User: What is the target, and where does the binder sit? The binder has 87 residues.

Target sequence: MTFVKTKLFALSAISFALLTGFGAPKHSSVEPKTKVVGDQLEIELLVKPNPGMKLTPEGPWSVTFTQAPGLKLDMKDGKFVDKSFDEKIPGFKISAPIDGKATAGKIDYDLRAFVCTEDKKQCFPQQHKGSFDWKKS

Starting binder: SAEEDRRTLRRIIREIRILLREVEELERMGESEEASRIRRDIRRRIMRLLWELETIKSENEAIGNEEIASIAKELQDILNEFLARVA

This is the structural model for those sequences.
Amino acid sequence: MTFVKTKLFALSAISFALLTGFGAPKHSSVEPKTKVVGDQLEIELLVKPNPGMKLTPEGPWSVTFTQAPGLKLDMKDGKFVDKSFDEKIPGFKISAPIDGKATAGKIDYDLRAFVCTEDKKQCFPQQHKGSFDWKKS
Amino acid sequence: SAEEDRRTLRRIIREIRILLREVEELERMGESEEASRIRRDIRRRIMRLLWELETIKSENEAIGNEEIASIAKELQDILNEFLARVA
């Protein structure tokens, strides 16, 4: 019980000169899907929890597109942001008009998900940076 | 910046100390609807802090500031210990 209080005090004062940057294992994955419907691109970013994990809708979720050429998205400071987790996908569903002259594009994303163990004793923020292509067929 | 991240980490440490007291208080409560509401509130606050720390950790890893990234990771480990206690 007192170990946690001791760690909190020590972290306030300690030098971390011997730290190594091992990446934490990911507990989820992202599968992008696209479909052209009329003049719209329908984008689904499916978030799949790894075995033993569950998605929790109560955590903060978001996806950011930093590059989405050929789409009419509301880009603010070079970023489109969606925070609307959709439990049915599960993940993010975004529909965007295609710029009238565009036939293809590449979207770069930064997706933030949240998963917990099945017993809810550990929860892990999940950051997924990736890209995918779309084409008019 | 590094200075902004250190200030944010100090704030989060203060919030973790408050959360520890709330977790200890919850552990002394019997089963009730009030205890269940407090448990859910504590869990939501922990989840929000875990994401704040993930942002600090990942941004500092990207620029090679291992000191700040390691502090953020350690605080995440502490918060997961709290989640296990209030699961």

Expert: The target is a bacterial protein containing a DsbD N-terminal domain. Its site combines strand residues between Arg112 and Gln127, the Asp119–Lys121 loop, and loops around Ala24 and Glu58–Pro60. The binder faces it with helices 2 and 3. All structures and binding effects here are computed and would need testing at the bench.

User: What happens to affinity when L20I, S58P, E67Y and L75M enter the binder together?

Expert: Predicted affinity falls sharply, and no reliable complex emerges. Of these binder residues, only Ser58 has a steady contact, a hydrogen bond to the target's Gln127. Proline cannot make it and may distort helix 2, though the replacements aren't tested separately. The starting design remains the template, the best so far on which each round builds.

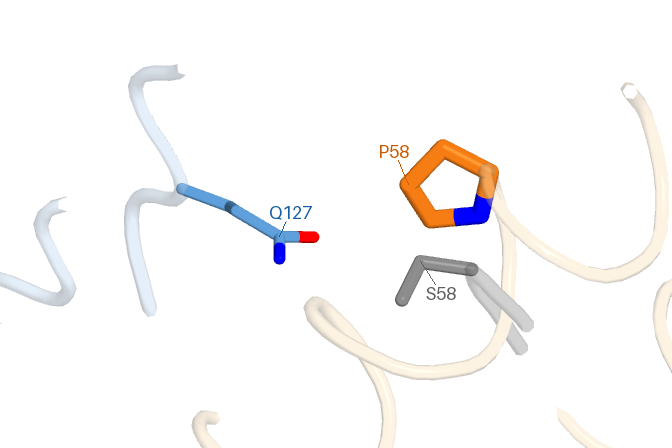
S58P near the target's Gln127, overlaid on the earlier pose, with the old side chain gray, the new one orange and target residues blue. Each close-up shows one of several predicted models, with close polar atoms joined by dashes; the text counts only contacts that most of the models share.

User: Is T55D an upgrade over the template?

Expert: No, it's predicted to be a sideways move, and isn't kept. Thr55's hydrogen bond to the target's Arg112 becomes a salt bridge. On an exposed surface, the cost of shedding water may offset the added attraction.

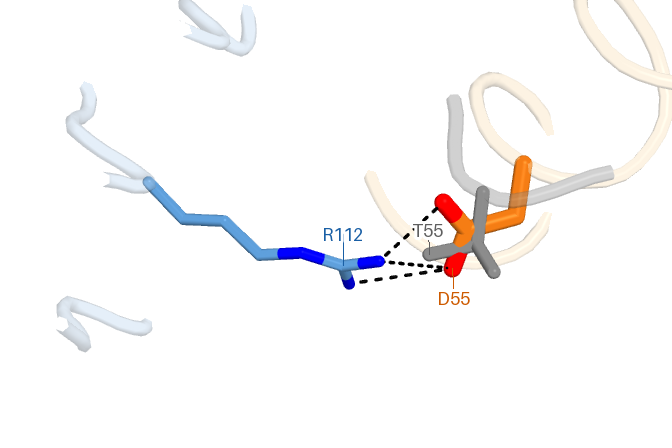
T55D beside the target's Arg112.

User: Would E24D, S58T, I71V and A87V be a gain or a loss?

Expert: Neither, in the prediction, so the template stands. Thr58 only grazes the target's Gln127, while Val87 extends its packing from Lys121 to Lys120. These effects may cancel. Binder positions 24 and 71 make no steady contact.

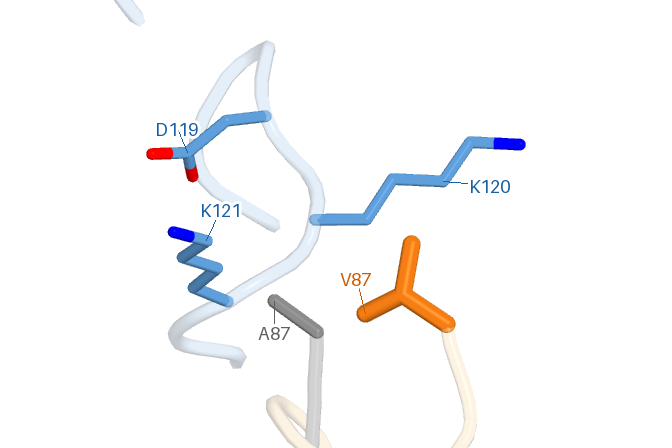
A87V with the target's Asp119, Lys120 and Lys121.

User: Do I16L, E54P, E67Y and N80F impair binding?

Expert: Yes, predicted binding is badly impaired, with no dependable placement, and the set is dropped. The binder's Glu54 normally rests on the target's Pro125, and Asn80 hydrogen-bonds to the Cys123 backbone. Proline may disrupt the helix and phenylalanine's side chain cannot make that bond, so either could contribute.

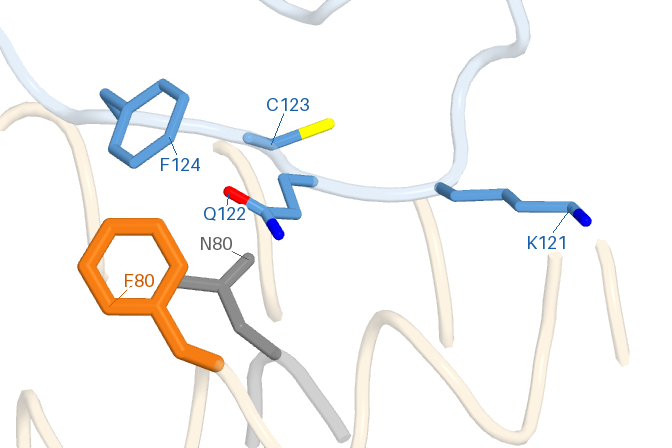
N80F overlaid on the earlier pose, near target residues Lys121 through Phe124.

User: How does affinity respond to I16K, I71A, F82Q and L83F?

Expert: It is predicted to fall, so none is kept. Phe83 adds the target's Lys120 and Lys121 to leucine's contact with Cys123, but the binder's Arg43 loses its hydrogen bond to the Lys120 backbone. The other replacements remove hydrophobic bulk away from the interface and might weaken the binder's core.

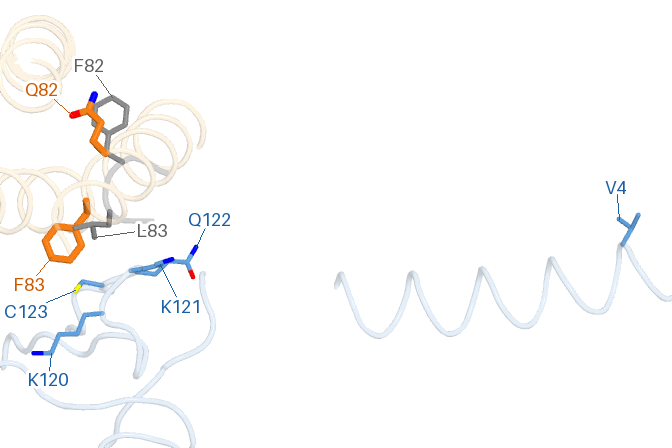
L83F and F82Q with the target's Val4 and Lys120 through Cys123.

User: Is E66Q an upgrade?

Expert: No, the model has it level with the template, which stays. Neither side chain holds a target contact. The binder's Thr55 loses its bond to the target's Arg112 at no apparent cost.

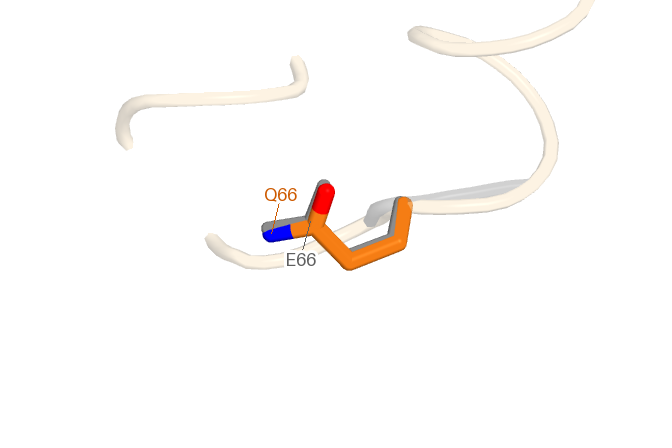
E66Q, with the old binder overlaid on the new pose and no target residue close enough to draw.

User: Would A84Y be a gain or a loss?

Expert: A large predicted loss, leaving no credible complex, so alanine stays. Ala84 nestles against the target's Lys121, and their backbones share a hydrogen bond. Such a close approach probably leaves no room for a tyrosine ring.

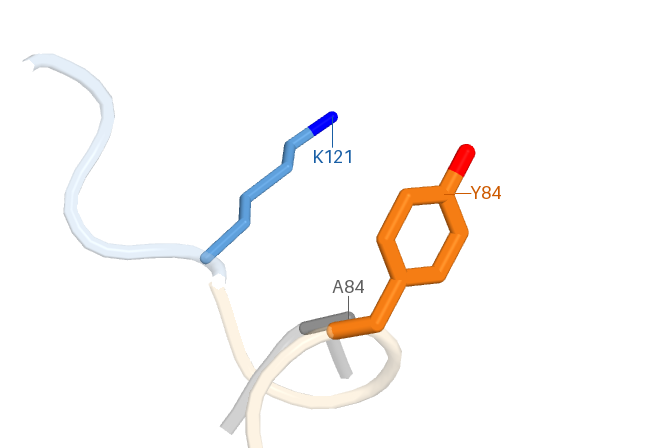
A84Y beside the target's Lys121.

User: Does N80Q impair binding?

Expert: No, it improves predicted binding and enters the template. Glutamine keeps the hydrogen bond to the target's Cys123 backbone but gives up packing on Gln122. The binder's Leu50 also leaves Cys123, and its Arg43 nears the like-charged Lys120. These contacts don't explain the gain, though a longer amide might reach the backbone more comfortably.

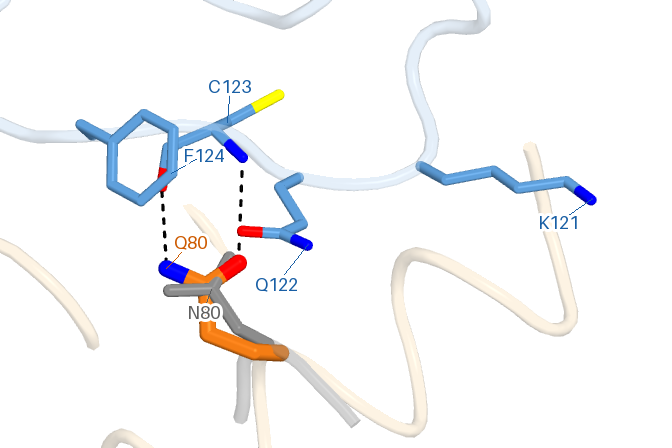
N80Q with target residues Lys121 through Phe124.

User: What happens to affinity with W51A?

Expert: Predicted affinity rises, and Ala51 is carried forward. Tryptophan spreads over the target's Pro60, Arg112, Phe114 and Pro125 through Gln127, whereas alanine touches only Pro60. However, the binder's Glu54 and Ser58 now engage Gln127, and its Arg43 is no longer close to Lys120's positive charge. Removing the ring plausibly lets helix 2 settle better.

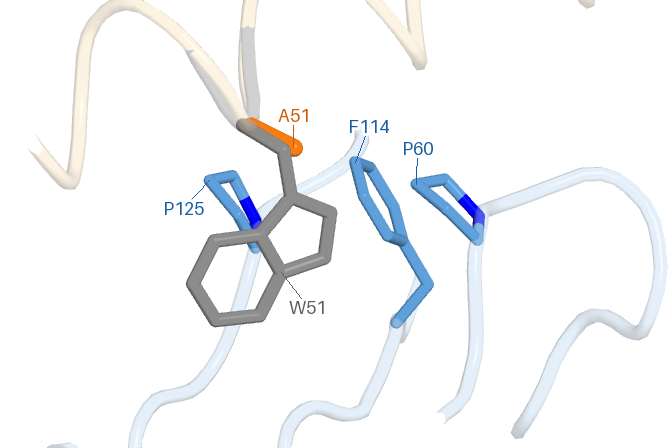
W51A near the target's Pro60, Phe114 and Pro125, with the old binder overlaid on the new pose.

User: Is A87Q an upgrade?

Expert: No, it's a predicted downgrade and is discarded. Glutamine still lies against the target's Lys121, but the binder shifts. Helix 1 meets the target's Met1, Lys5 and Leu8, while the binder's Glu54 leaves Gln127. A long polar side chain may suit this end less well.

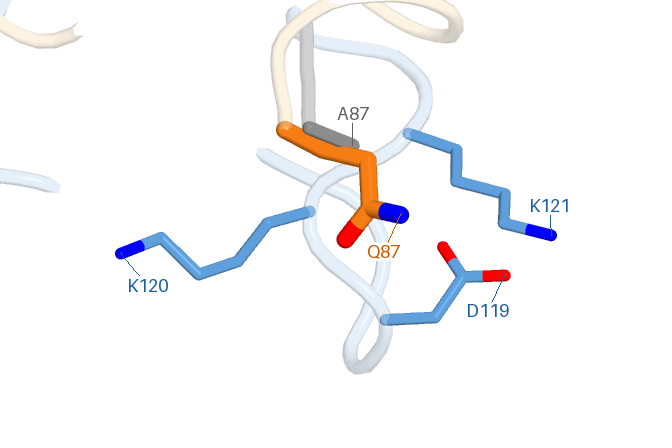
A87Q near target residues Asp119 through Lys121, with the old binder overlaid on the new pose.

User: Would R44N, M47A, E61A and Q76G be a gain or a loss?

Expert: A heavy loss in the model, which finds no trustworthy pose, so the template is unchanged. The binder's Met47 covers the target's Glu58, Gly59, Phe114 and Cys123, a span alanine cannot fill. The other positions contact little or nothing, making M47A the likeliest cause, although Gly76 could also loosen helix 3.

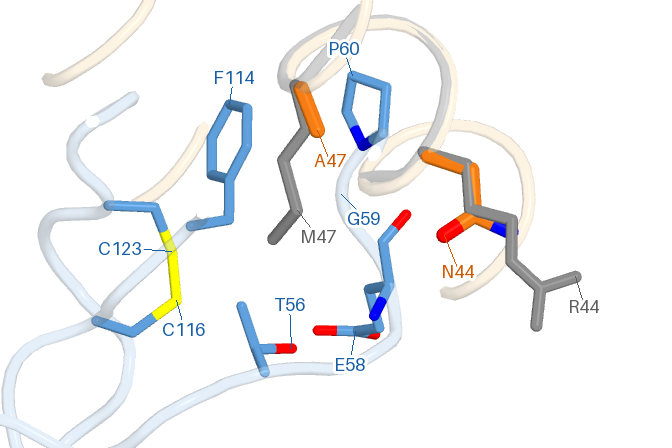
M47A and R44N overlaid on the earlier pose, near target residues including Glu58, Gly59, Phe114 and Cys123.

User: Does E66K impair binding?

Expert: No; predicted binding is left intact, and the template stays. Position 66 still has no steady partner, which probably explains why reversing its charge matters little. Elsewhere, the binder's Leu50 gains the target's Phe114 while its Met47 loses Cys123.

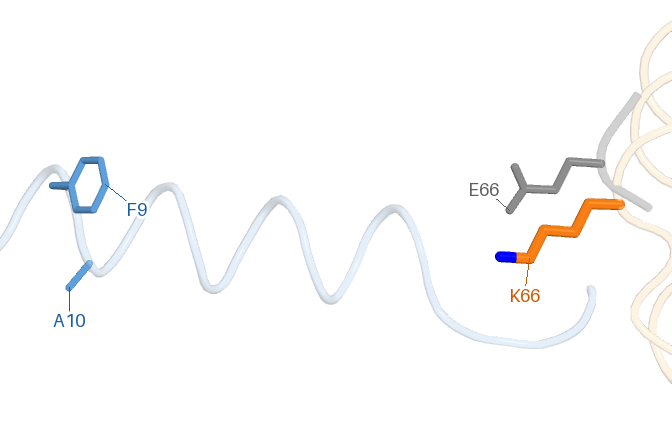
E66K with the target's Phe9 and Ala10.

User: What does E54D do to affinity?

Expert: Computed affinity holds steady, so glutamate stays. Aspartate keeps the packing on the target's Pro125 and swaps packing on Gln127 for hydrogen bonding, without a clear benefit.

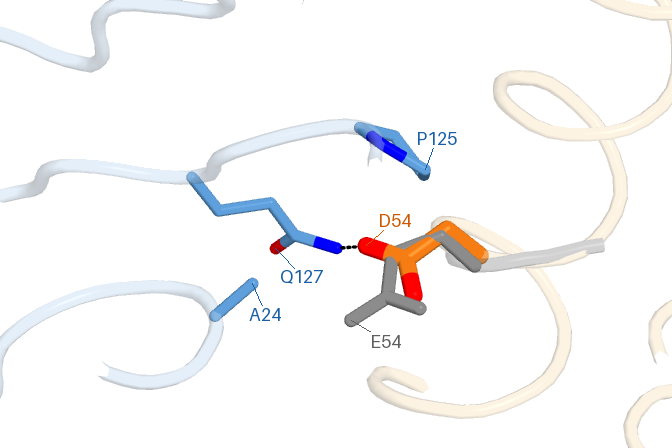
E54D with the target's Ala24, Pro125 and Gln127.

User: Are R44A, S58A, E61L and Q80A an upgrade?

Expert: No, they're a steep predicted downgrade and are set aside. Ala58 loses the hydrogen bond to the target's Gln127, and Ala80 loses the one to Cys123. The binder's Ala84 also loses its backbone bond to Lys121. Shedding these polar links together probably loosens both helices' hold.

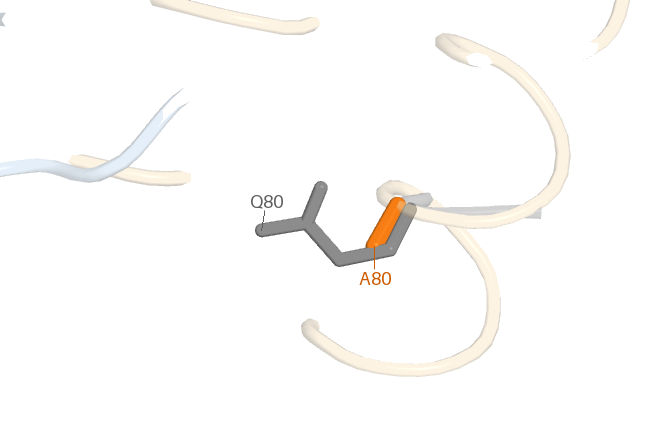
Q80A, with the old binder overlaid on the new pose and no target residue close enough to draw.

User: Would M47N, E66L, L83Q and A87F be a gain or a loss?

Expert: A large predicted loss, with no convincing complex, so none is retained. The binder's Met47 and Leu83 both pack on the target's Cys123, and polar amides probably cover that patch poorly. Phe87 might also crowd the target's Lys121. The effects can't be separated.

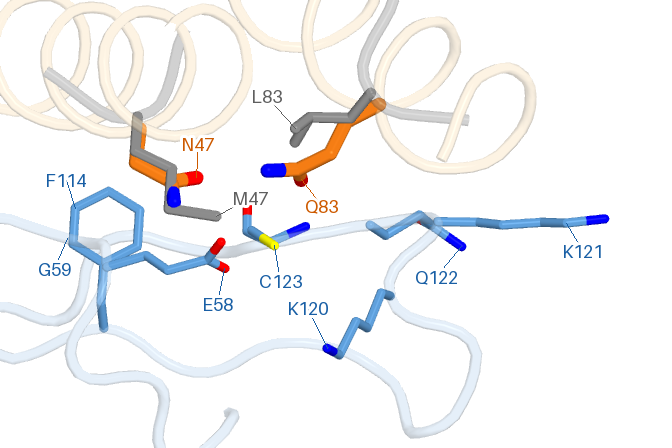
M47N and L83Q overlaid on the earlier pose, near target residues including Phe114, Gln122 and Cys123.

User: Do T55D, E66L, S70G and L83V impair binding?

Expert: No, they improve predicted binding and all join the template. Asp55 forms a salt bridge with the target's Arg112, and Val83 adds Lys121 to leucine's contacts with Gln122 and Cys123. Leu66 and Gly70 have no steady contacts. The binder's Arg43 and Arg44 settle against the target's Glu58, although Arg43 again nears Lys120, and the Gln127 contacts and Ala84's backbone bond disappear. T55D alone is neutral on the starting design, and no single replacement can be credited here.

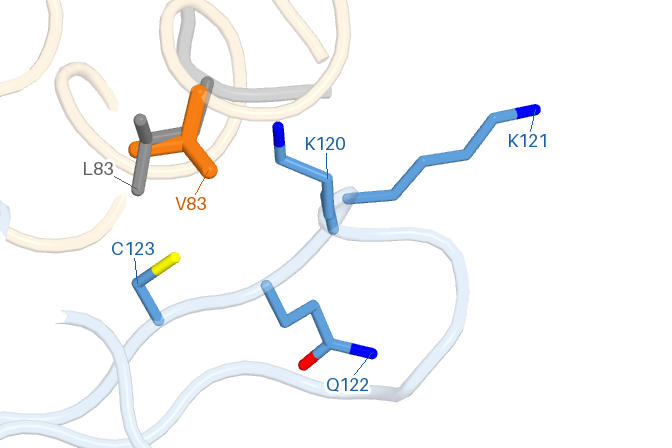
L83V with target residues Lys120 through Cys123.

User: Which design comes out best?

Expert: The one carrying W51A, T55D, E66L, S70G, N80Q and L83V. It is predicted to bind far better than the start, with a confidently modelled interface.

Final binder: SAEEDRRTLRRIIREIRILLREVEELERMGESEEASRIRRDIRRRIMRLLAELEDIKSENEAIGNLEIAGIAKELQDILQEFVARVA

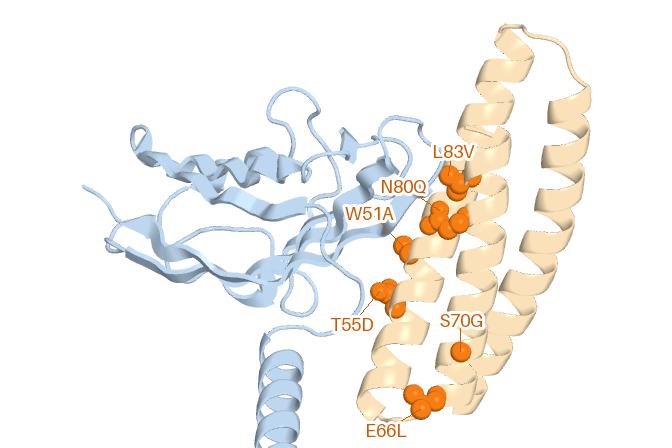
The final complex, with the target pale blue, the binder pale orange and side chains that differ from the start as orange spheres.

User: What does this target want from a binder?

Expert: On helix 2, the predictions favor a flexible hydrophobe, Met47, across the target's Gly59, Phe114 and Cys123, with Leu50 on Pro125 and a small residue at 51. Around these, the binder's Arg43 pairs with the target's Glu58, and its Asp55 with Arg112. Either acidic residue serves at 54, beside the target's Pro125.

On helix 3 and the tail, they favor glutamine at 80 to hydrogen-bond with the target's Cys123 backbone, a modest aliphatic residue at 83, and alanines at 84 and 87 against Lys121. Charge at 66 matters little.

The clearest things to avoid are bulky rings at 51 and 84 and glutamine at 87. Prolines in helix 2, small or polar residues at 47, and loss of the amide at 80 also look unfavorable, though that evidence comes only from combined replacements.